Designing a minibinder against ATP synthase subunit delta

An arginine sits in a loop of the target, just after a histidine and a proline, offering a partner both a positive charge and a long greasy stem. The target is ATP synthase subunit delta from Erysipelotrichaceae, and the binder is a three-helix protein of 78 residues. Every structure and binding effect described here is computed, not measured.

Target sequence: MASVIASRYAQALFELAKQEDLLDVCKEDLQTVAAGMIQYPELFALLKHPRINKKERKDILMKSFAGGQTYVMNFLKLLIDRNRFASIKDIEKRYQELYNEEKGIEIAYIQTAKPLDEAEEQQIVDMLKAKLKKDIIPKVKVEPELIAGLRIQVAGDVLDNSARNRLQRLKEQAKNS

Starting binder: MSNSSDSAYREFRRELRRIYDRLIDLYDILMAKASSGGAARRFLERVSDAIDFVQELLDEDEPEDTPEELMRMIRDED

Predicted starting complex, target first:
């Protein structure tokens, strides 16, 4: 239920931002607000508190995020007016998804047994770009438990050529043969 | 011409709103006492999560603005 409401609000802001050529600015401002709510949970509680006067909540909002893009600030005031400010984190997540879809971006979660240098990372990115026909943002994490090789999760697919996985397959093959 | 399922549903929503109000009362009590961190802060977070959940349930029957109305309101800040 929250995801449906969050999606409706995120889609409205996204479409407006697209029409006005403000997609990047609105993305950055929403990210800042959502991060602020995580970092300052007492502020978040005040802004979503239904018994605090809406004008007071808007005043606190304006002081906390001064200099935000006009449409984003209007959007946040609207969330207060509709008592939807609690959904701000889900709204930001949905906006980011719409943004990535619009820009042809996929995030690739790359687990490696050993650290990658820049050239190795770029080779993986280039391979994924060619395969998926999209821009790739790599998120690399070192996982020694893989023993050797890579595990890549992108666009709902998993590619796992790690030594851990190869050993597991050999173990299963020995059991079945 | 009301039927009992409509009446029971209205009573359910009334009780849900009472729970919502009680959770807000609890949150305000915890805030007034929470100069200390630790457990009090974790209780505030959990109570706030419960408030959010109940608010979602209360909001299920509320009228929703259309995407066009939302866009107009975002453009028209004055």
């Amino acid at each position: 239920m929250a995801s449906v409401i969050a999606s409706r609000y995120a889609q409205a802001l996204f479409e407006l931002a697209k029409q006005e050529d403000l997609l990047d600015v609105c993305k950055e401002d929403l990210q800042t607000v959502a991060a602020g709510m995580i970092q300052y949970p007492e502020l978040f509680a005040l802004l979503k508190h239904p018994r605090i006067n809406k004008k007071e909540r808007k005043d606190i909002l304006m002081k906390s995020f001064a200099g935000g893009q006009t449409y984003v600030m209007n959007f946040l005031k609207l969330l207060i007016d509709r008592n939807r400010f609690a959904s701000i984190k889900d709204i930001e997540k949905r906006y980011q998804e719409l943004y990535n879809e619009e820009k042809g971006i996929e995030i690739a979660y790359i687990q490696t047994a050993k650290p990658l240098d820049e050239a190795e990372e770029q080779q993986i990115v280039d391979m994924l770009k060619a395969k998926l026909k999209k821009d790739i943002i790599p998120k690399v994490k070192v996982e020694p438990e893989l023993i050797a090789g890579l595990r890549i999760q992108v666009a709902g697919d998993v590619l796992d050529n790690s030594a851990r996985n190869r050993l597991q397959r050999l173990k299963e093959q020995a059991k079945n043969s | 011409m009301s039927n009992s399922s409509d009446s029971a549903y209205r009573e359910f929503r009334r009780e849900l709103r009472r729970i919502y109000d009680r959770l807000i009362d609890l949150y305000d009590i915890l805030m007034a006492k929470a100069s200390s961190g630790g457990a009090a802060r974790r209780f505030l977070e959990r109570v706030s999560d419960a408030i959010d959940f109940v608010q979602e349930l209360l909001d299920e029957d509320e009228p929703e603005d259309t995407p066009e109305e939302l866009m107009r309101m975002i453009r028209d800040e004055d």

That arginine is the target's R51, and the binder's helix 1 lies against it. Helix 2 passes the target's K48 and R84, the following loop meets R8 and R82, and helix 3 covers a hydrophobic patch around A12 and L16. Edits are always in the binder, and each mutant is compared with the parent, the best design so far.

There is reason to expect that D52→M + E60→D + L70→F weakens binding. In the parent, D52 forms a salt bridge with the target's K48, E60 grazes its M1, and L70 nestles against its R8, Y9 and A12. The mutant cannot be placed reliably on the target. Methionine cannot keep the bridge and phenylalanine may be too bulky, but neither cause is isolated. The parent stays.

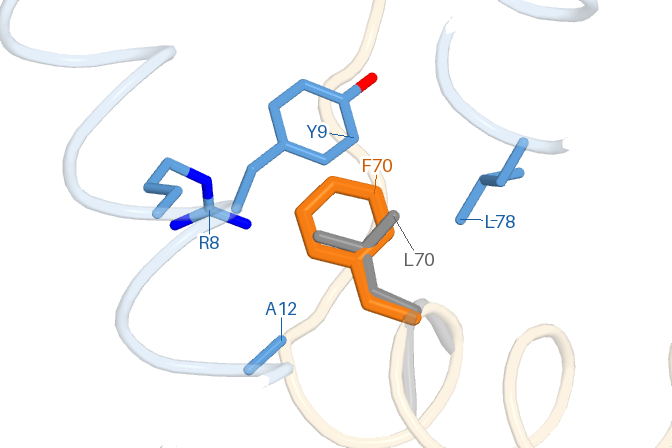
L70→F beside the target's R8, Y9, A12 and L78, with the old side chain gray, the new one orange and target residues blue. Throughout, dashed lines are the polar contacts of just the one model drawn; the discussion ignores those that don't recur across predictions.

I'd call D59→N a predicted winner. This helix 2 aspartate rests against the target's R84 and pairs with its charge. Asparagine, similar in size but neutral, keeps the contact and gives up the salt bridge. The contacts do not explain the gain, but evidently the charge is dispensable. This mutant becomes the parent.

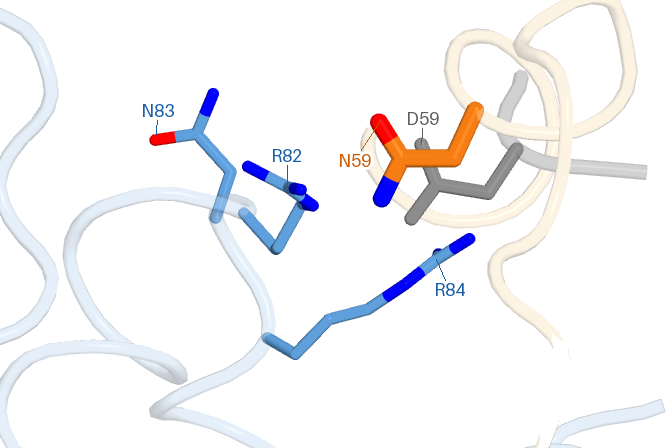
D59→N with the target's R82, N83 and R84.

According to the prediction, D25→T + E64→V + D65→Y binds better than the parent. On helix 1, T25 replaces a salt bridge to the target's R51 with a hydrogen bond. In the loop, V64 drops the bridge to the target's R84 and only brushes R8. Y65 trades a bridge to the target's R82 for a hydrogen bond and close packing, as suits a ring beside arginine. Meanwhile the binder's D28 and E62 pick up bridges to R51 and R82, which may offset the losses, and its P67 meets the target's A12. All three edits carry forward and share the credit.

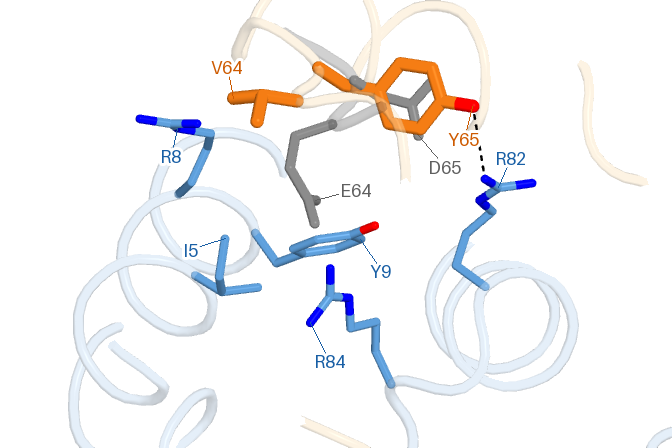
D65→Y and E64→V with the target's I5, R8, Y9, R82 and R84.

The computed outcome of R10→Q is an essentially unchanged complex. Neither side chain at this helix 1 position engages the target, so the edit is set aside.

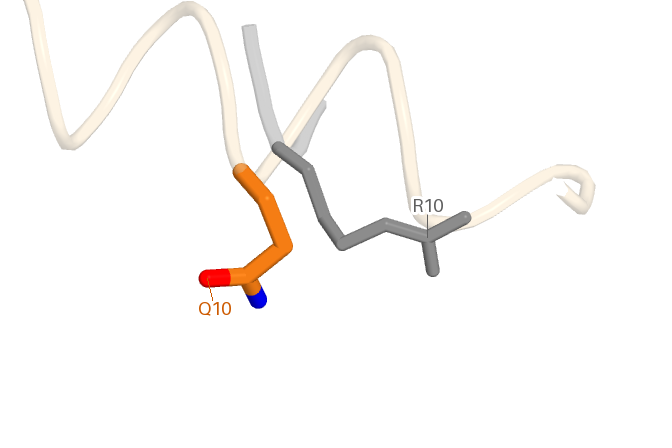
R10→Q, with no target residue near enough to draw.

I24→T + I51→M + P67→V likely favors complex formation. The smaller T24 still lies against the target's P50 and R51. The binder's M51 just reaches P50, where isoleucine had no lasting contact. At the start of helix 3, V67 keeps proline's contact with the target's A12 and adds Q11. The binder's Q55 also settles against the target's N83, and Y65 gains a backbone hydrogen bond with its R8. A closer overall fit may explain the gain, and all three edits enter the parent.

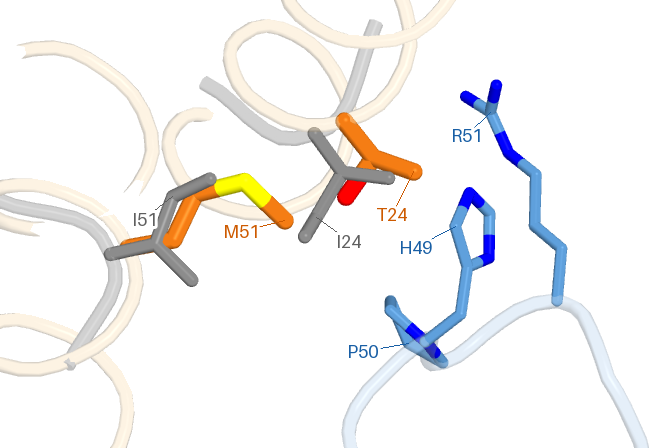
I24→T and I51→M with the target's H49, P50 and R51.

We can expect V67→K to make binding neither stronger nor weaker. Lysine's stem covers the target's Q11 and A12, as valine does, and extends to E15 without forming a salt bridge. An extra contact need not bring a benefit, and V67 stays.

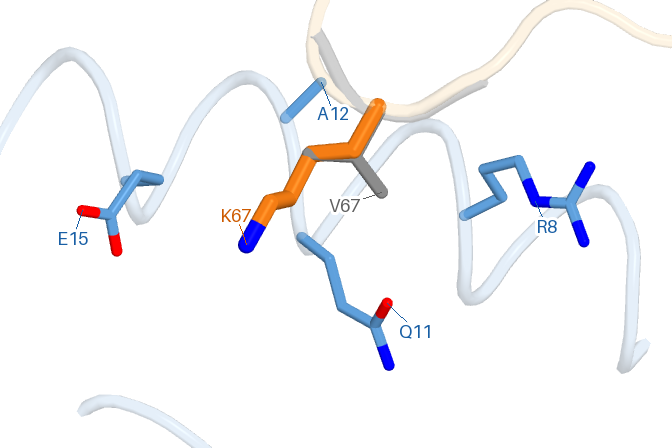
V67→K with the target's R8, Q11, A12 and E15.

I'd call F43→Q + E45→R + E69→Q neutral for predicted binding. The first two sit on helix 2 and the third on helix 3, with no persistent target contact before or after. The parent is kept.

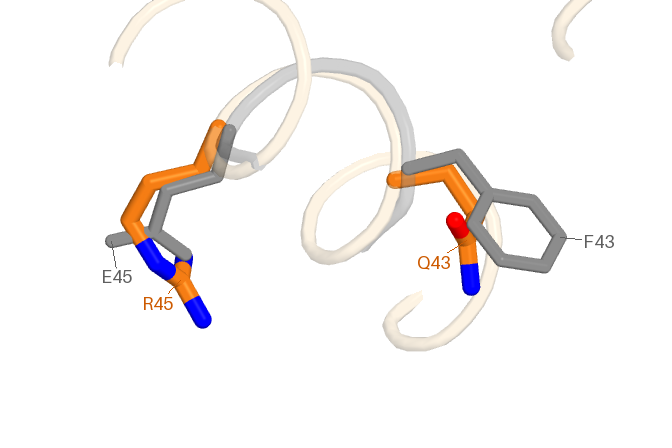
F43→Q and E45→R, with no target residue in drawing range.

The S4→R variant is predicted to bind much as the parent does. Near the start of helix 1, neither serine nor the longer arginine finds a partner on the target, and the edit is dropped.

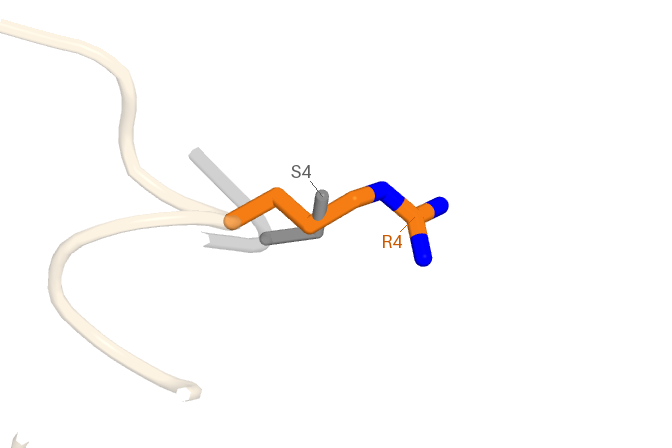
S4→R, with no target residue close enough to show.

The modelled outcome of D21→E + D61→A + T66→S is a greatly destabilized complex. D21 holds the target's R51 through a salt bridge and a backbone hydrogen bond, and glutamate, one carbon longer, keeps neither. Binder position 61 stays out of contact, and position 66 skims the target's R8 either way. Along helix 1, T24, T25 and Y27 lose their contacts with the target's P50, R51 and A45 respectively, though the binder's M51 now meets R51. The likeliest inference is that aspartate's exact reach matters, although D21→E is not tested alone. The parent stands.

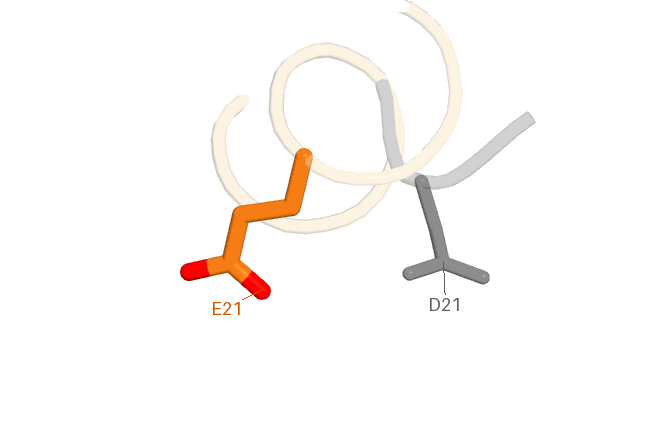
D21→E, with the old binder laid onto the new pose and no target residue near enough to draw.

M31→R + M71→F + I74→Y likely disfavors complex formation, and strongly. On helix 1, R31 retains only a trace of methionine's contact with the target's E42. On helix 3, M71 spans the target's A12, E15 and L16, whereas F71 reaches only L16. The binder's I74 fits among the target's A12, L16, Y71 and F75, with a backbone hydrogen bond to N74; tyrosine keeps only L16 and F75. The binder's E62, Y65 and L70 also lose interactions, while V64 and D78 gain some. The rings plausibly keep helix 3 from seating, and none of these edits is kept.

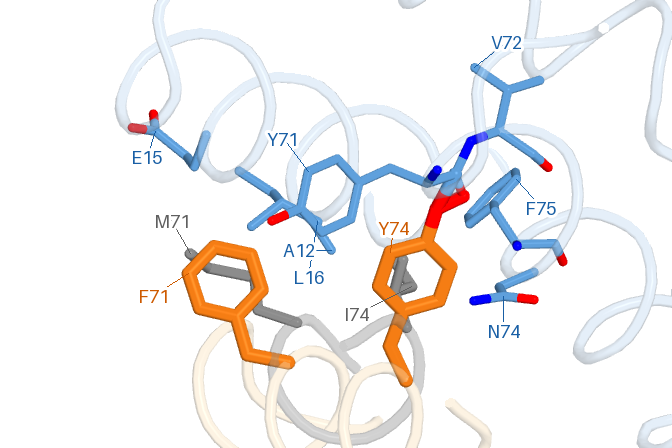
I74→Y and M71→F with the target's A12, E15, L16, Y71, V72, N74 and F75.

There is reason to expect that Y20→Q leaves binding about the same. Glutamine leans on the target's P50 as tyrosine does, while the binder's M51 takes over from T24 against that proline. A ring seems optional here, and the parent keeps Y20.

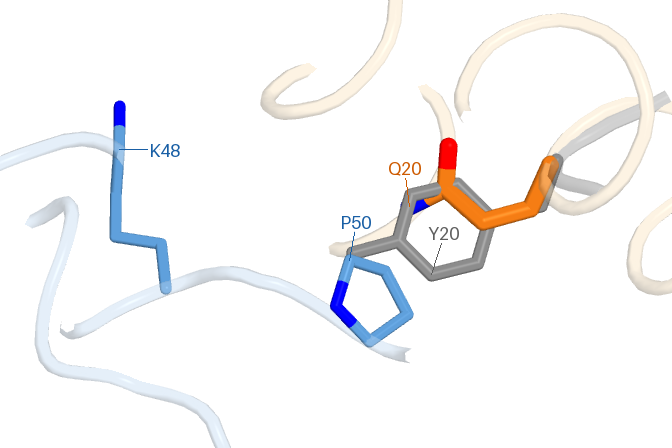
Y20→Q with the target's K48 and P50.

I'd call M71→V + R75→V + E77→D, all on helix 3, a draw in predicted binding. V71 keeps the target's A12 and L16 but loses E15. V75 keeps L16 but gives up arginine's hydrogen bond to the target's Q19 and salt bridge to its E20. D77 sits closer to the target's N74 than glutamate does and bridges to its K77. Gains may balance losses, or these polar contacts may matter little. The parent is unchanged.

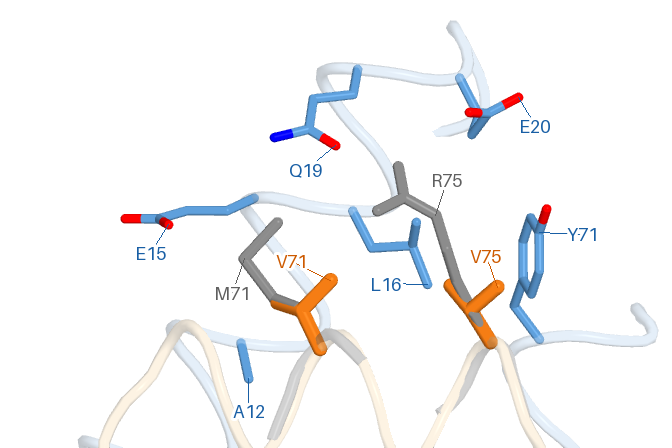
R75→V and M71→V with the target's A12, E15, L16, Q19, E20 and Y71.

According to the prediction, R46→E binds about as well as the parent. This helix 2 charge reversal involves no lasting target contact in either form, and it is not adopted.

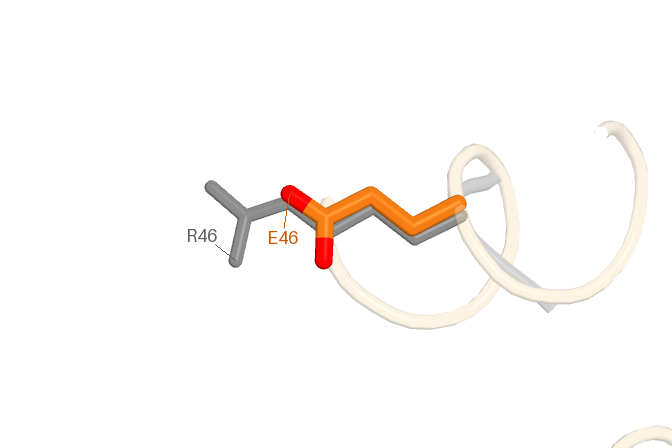
R46→E, with no target residue close enough to draw.

The computed outcome of D28→F + E56→L + L70→F is a severely destabilized complex. In the parent, D28 hydrogen-bonds to the target's H49 and pairs with R51, E56 rests on its A2, and L70 fits against its R8, Y9 and A12. No trustworthy bound arrangement emerges for the mutant. Both mutants carrying F70 share this problem, which suggests crowding, but losing D28's polar bonds could also account for it here. The parent stays.

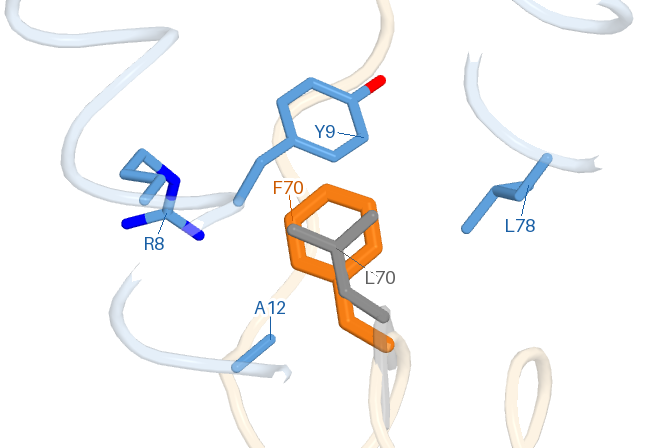
L70→F with the target's R8, Y9, A12 and L78.

S48→N + D52→E + N59→R, all on helix 2, likely disfavors complex formation by a wide margin. N48 preserves the hydrogen bond to the target's K48, but E52 loses the salt bridge to that lysine and most of its contact with the target's A86. The parent's N59 by now hydrogen-bonds to the backbone of the target's N83. R59 keeps this bond and adds one to R82's backbone, but puts a positive charge beside the target's R84. The binder's Q55 leaves N83, while its E56 gains a bridge to R84 and its D28 presses against the target's H49. Repulsion and the lost bridge are both plausible causes, and the edits are dropped.

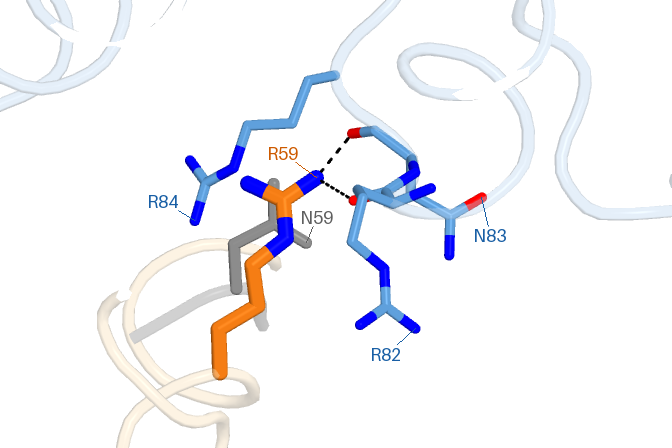
N59→R with the target's R82, N83 and R84.

We can expect Y20→Q + S35→P + D78→A to make binding neither stronger nor weaker. Q20 again rests on the target's P50, with the binder's M51 replacing T24 there. Binder positions 35, on helix 1, and 78, at the chain's end, have no stable target contact before or after. The parent is retained.

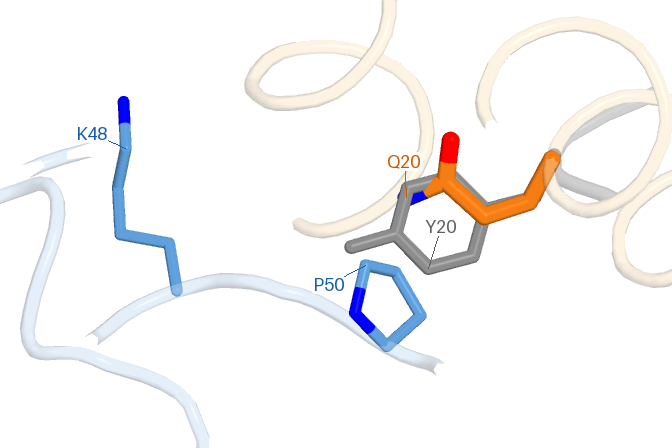
Y20→Q beside the target's K48 and P50.

The best design therefore carries I24→T + D25→T + I51→M + D59→N + E64→V + D65→Y + P67→V. It is predicted to bind far better than the start, with a confidently modelled interface.

Final binder: MSNSSDSAYREFRRELRRIYDRLTTLYDILMAKASSGGAARRFLERVSDAMDFVQELLNEDEPVYTVEELMRMIRDED

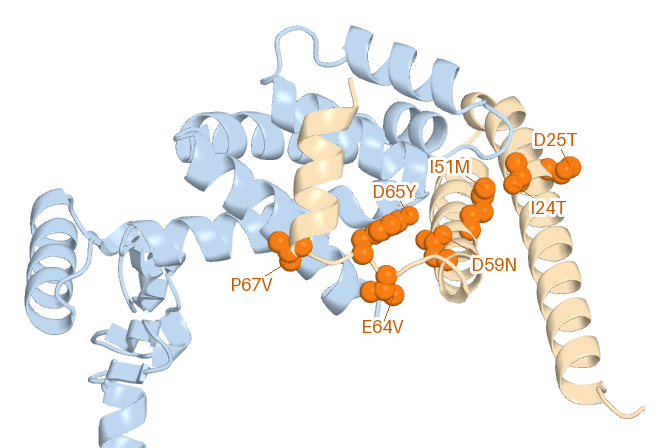
The final complex, with the target pale blue, the binder pale orange and side chains that differ from the start as orange spheres.

What does this target want? The predictions favor short acids at binder positions 21, 28 and 52, facing the target's R51, H49 and K48. They favor aliphatic side chains at 70, 71 and 74 over the patch around the target's A12 and L16. Near the target's R82 and R84, they favor neutral asparagine at 59, and valine and tyrosine at 64 and 65 with E62 supplying a charge. Threonines at 24 and 25, methionine at 51 and valine at 67 belong to favored combinations, while positions 20 and 67 tolerate some variety.

The predictions argue against rings at 28, 70, 71 and 74, lengthening the aspartates at 21 and 52, and arginine at 59, though each of these warnings comes from combined edits. Edits confined to positions away from the interface bring no predicted gain.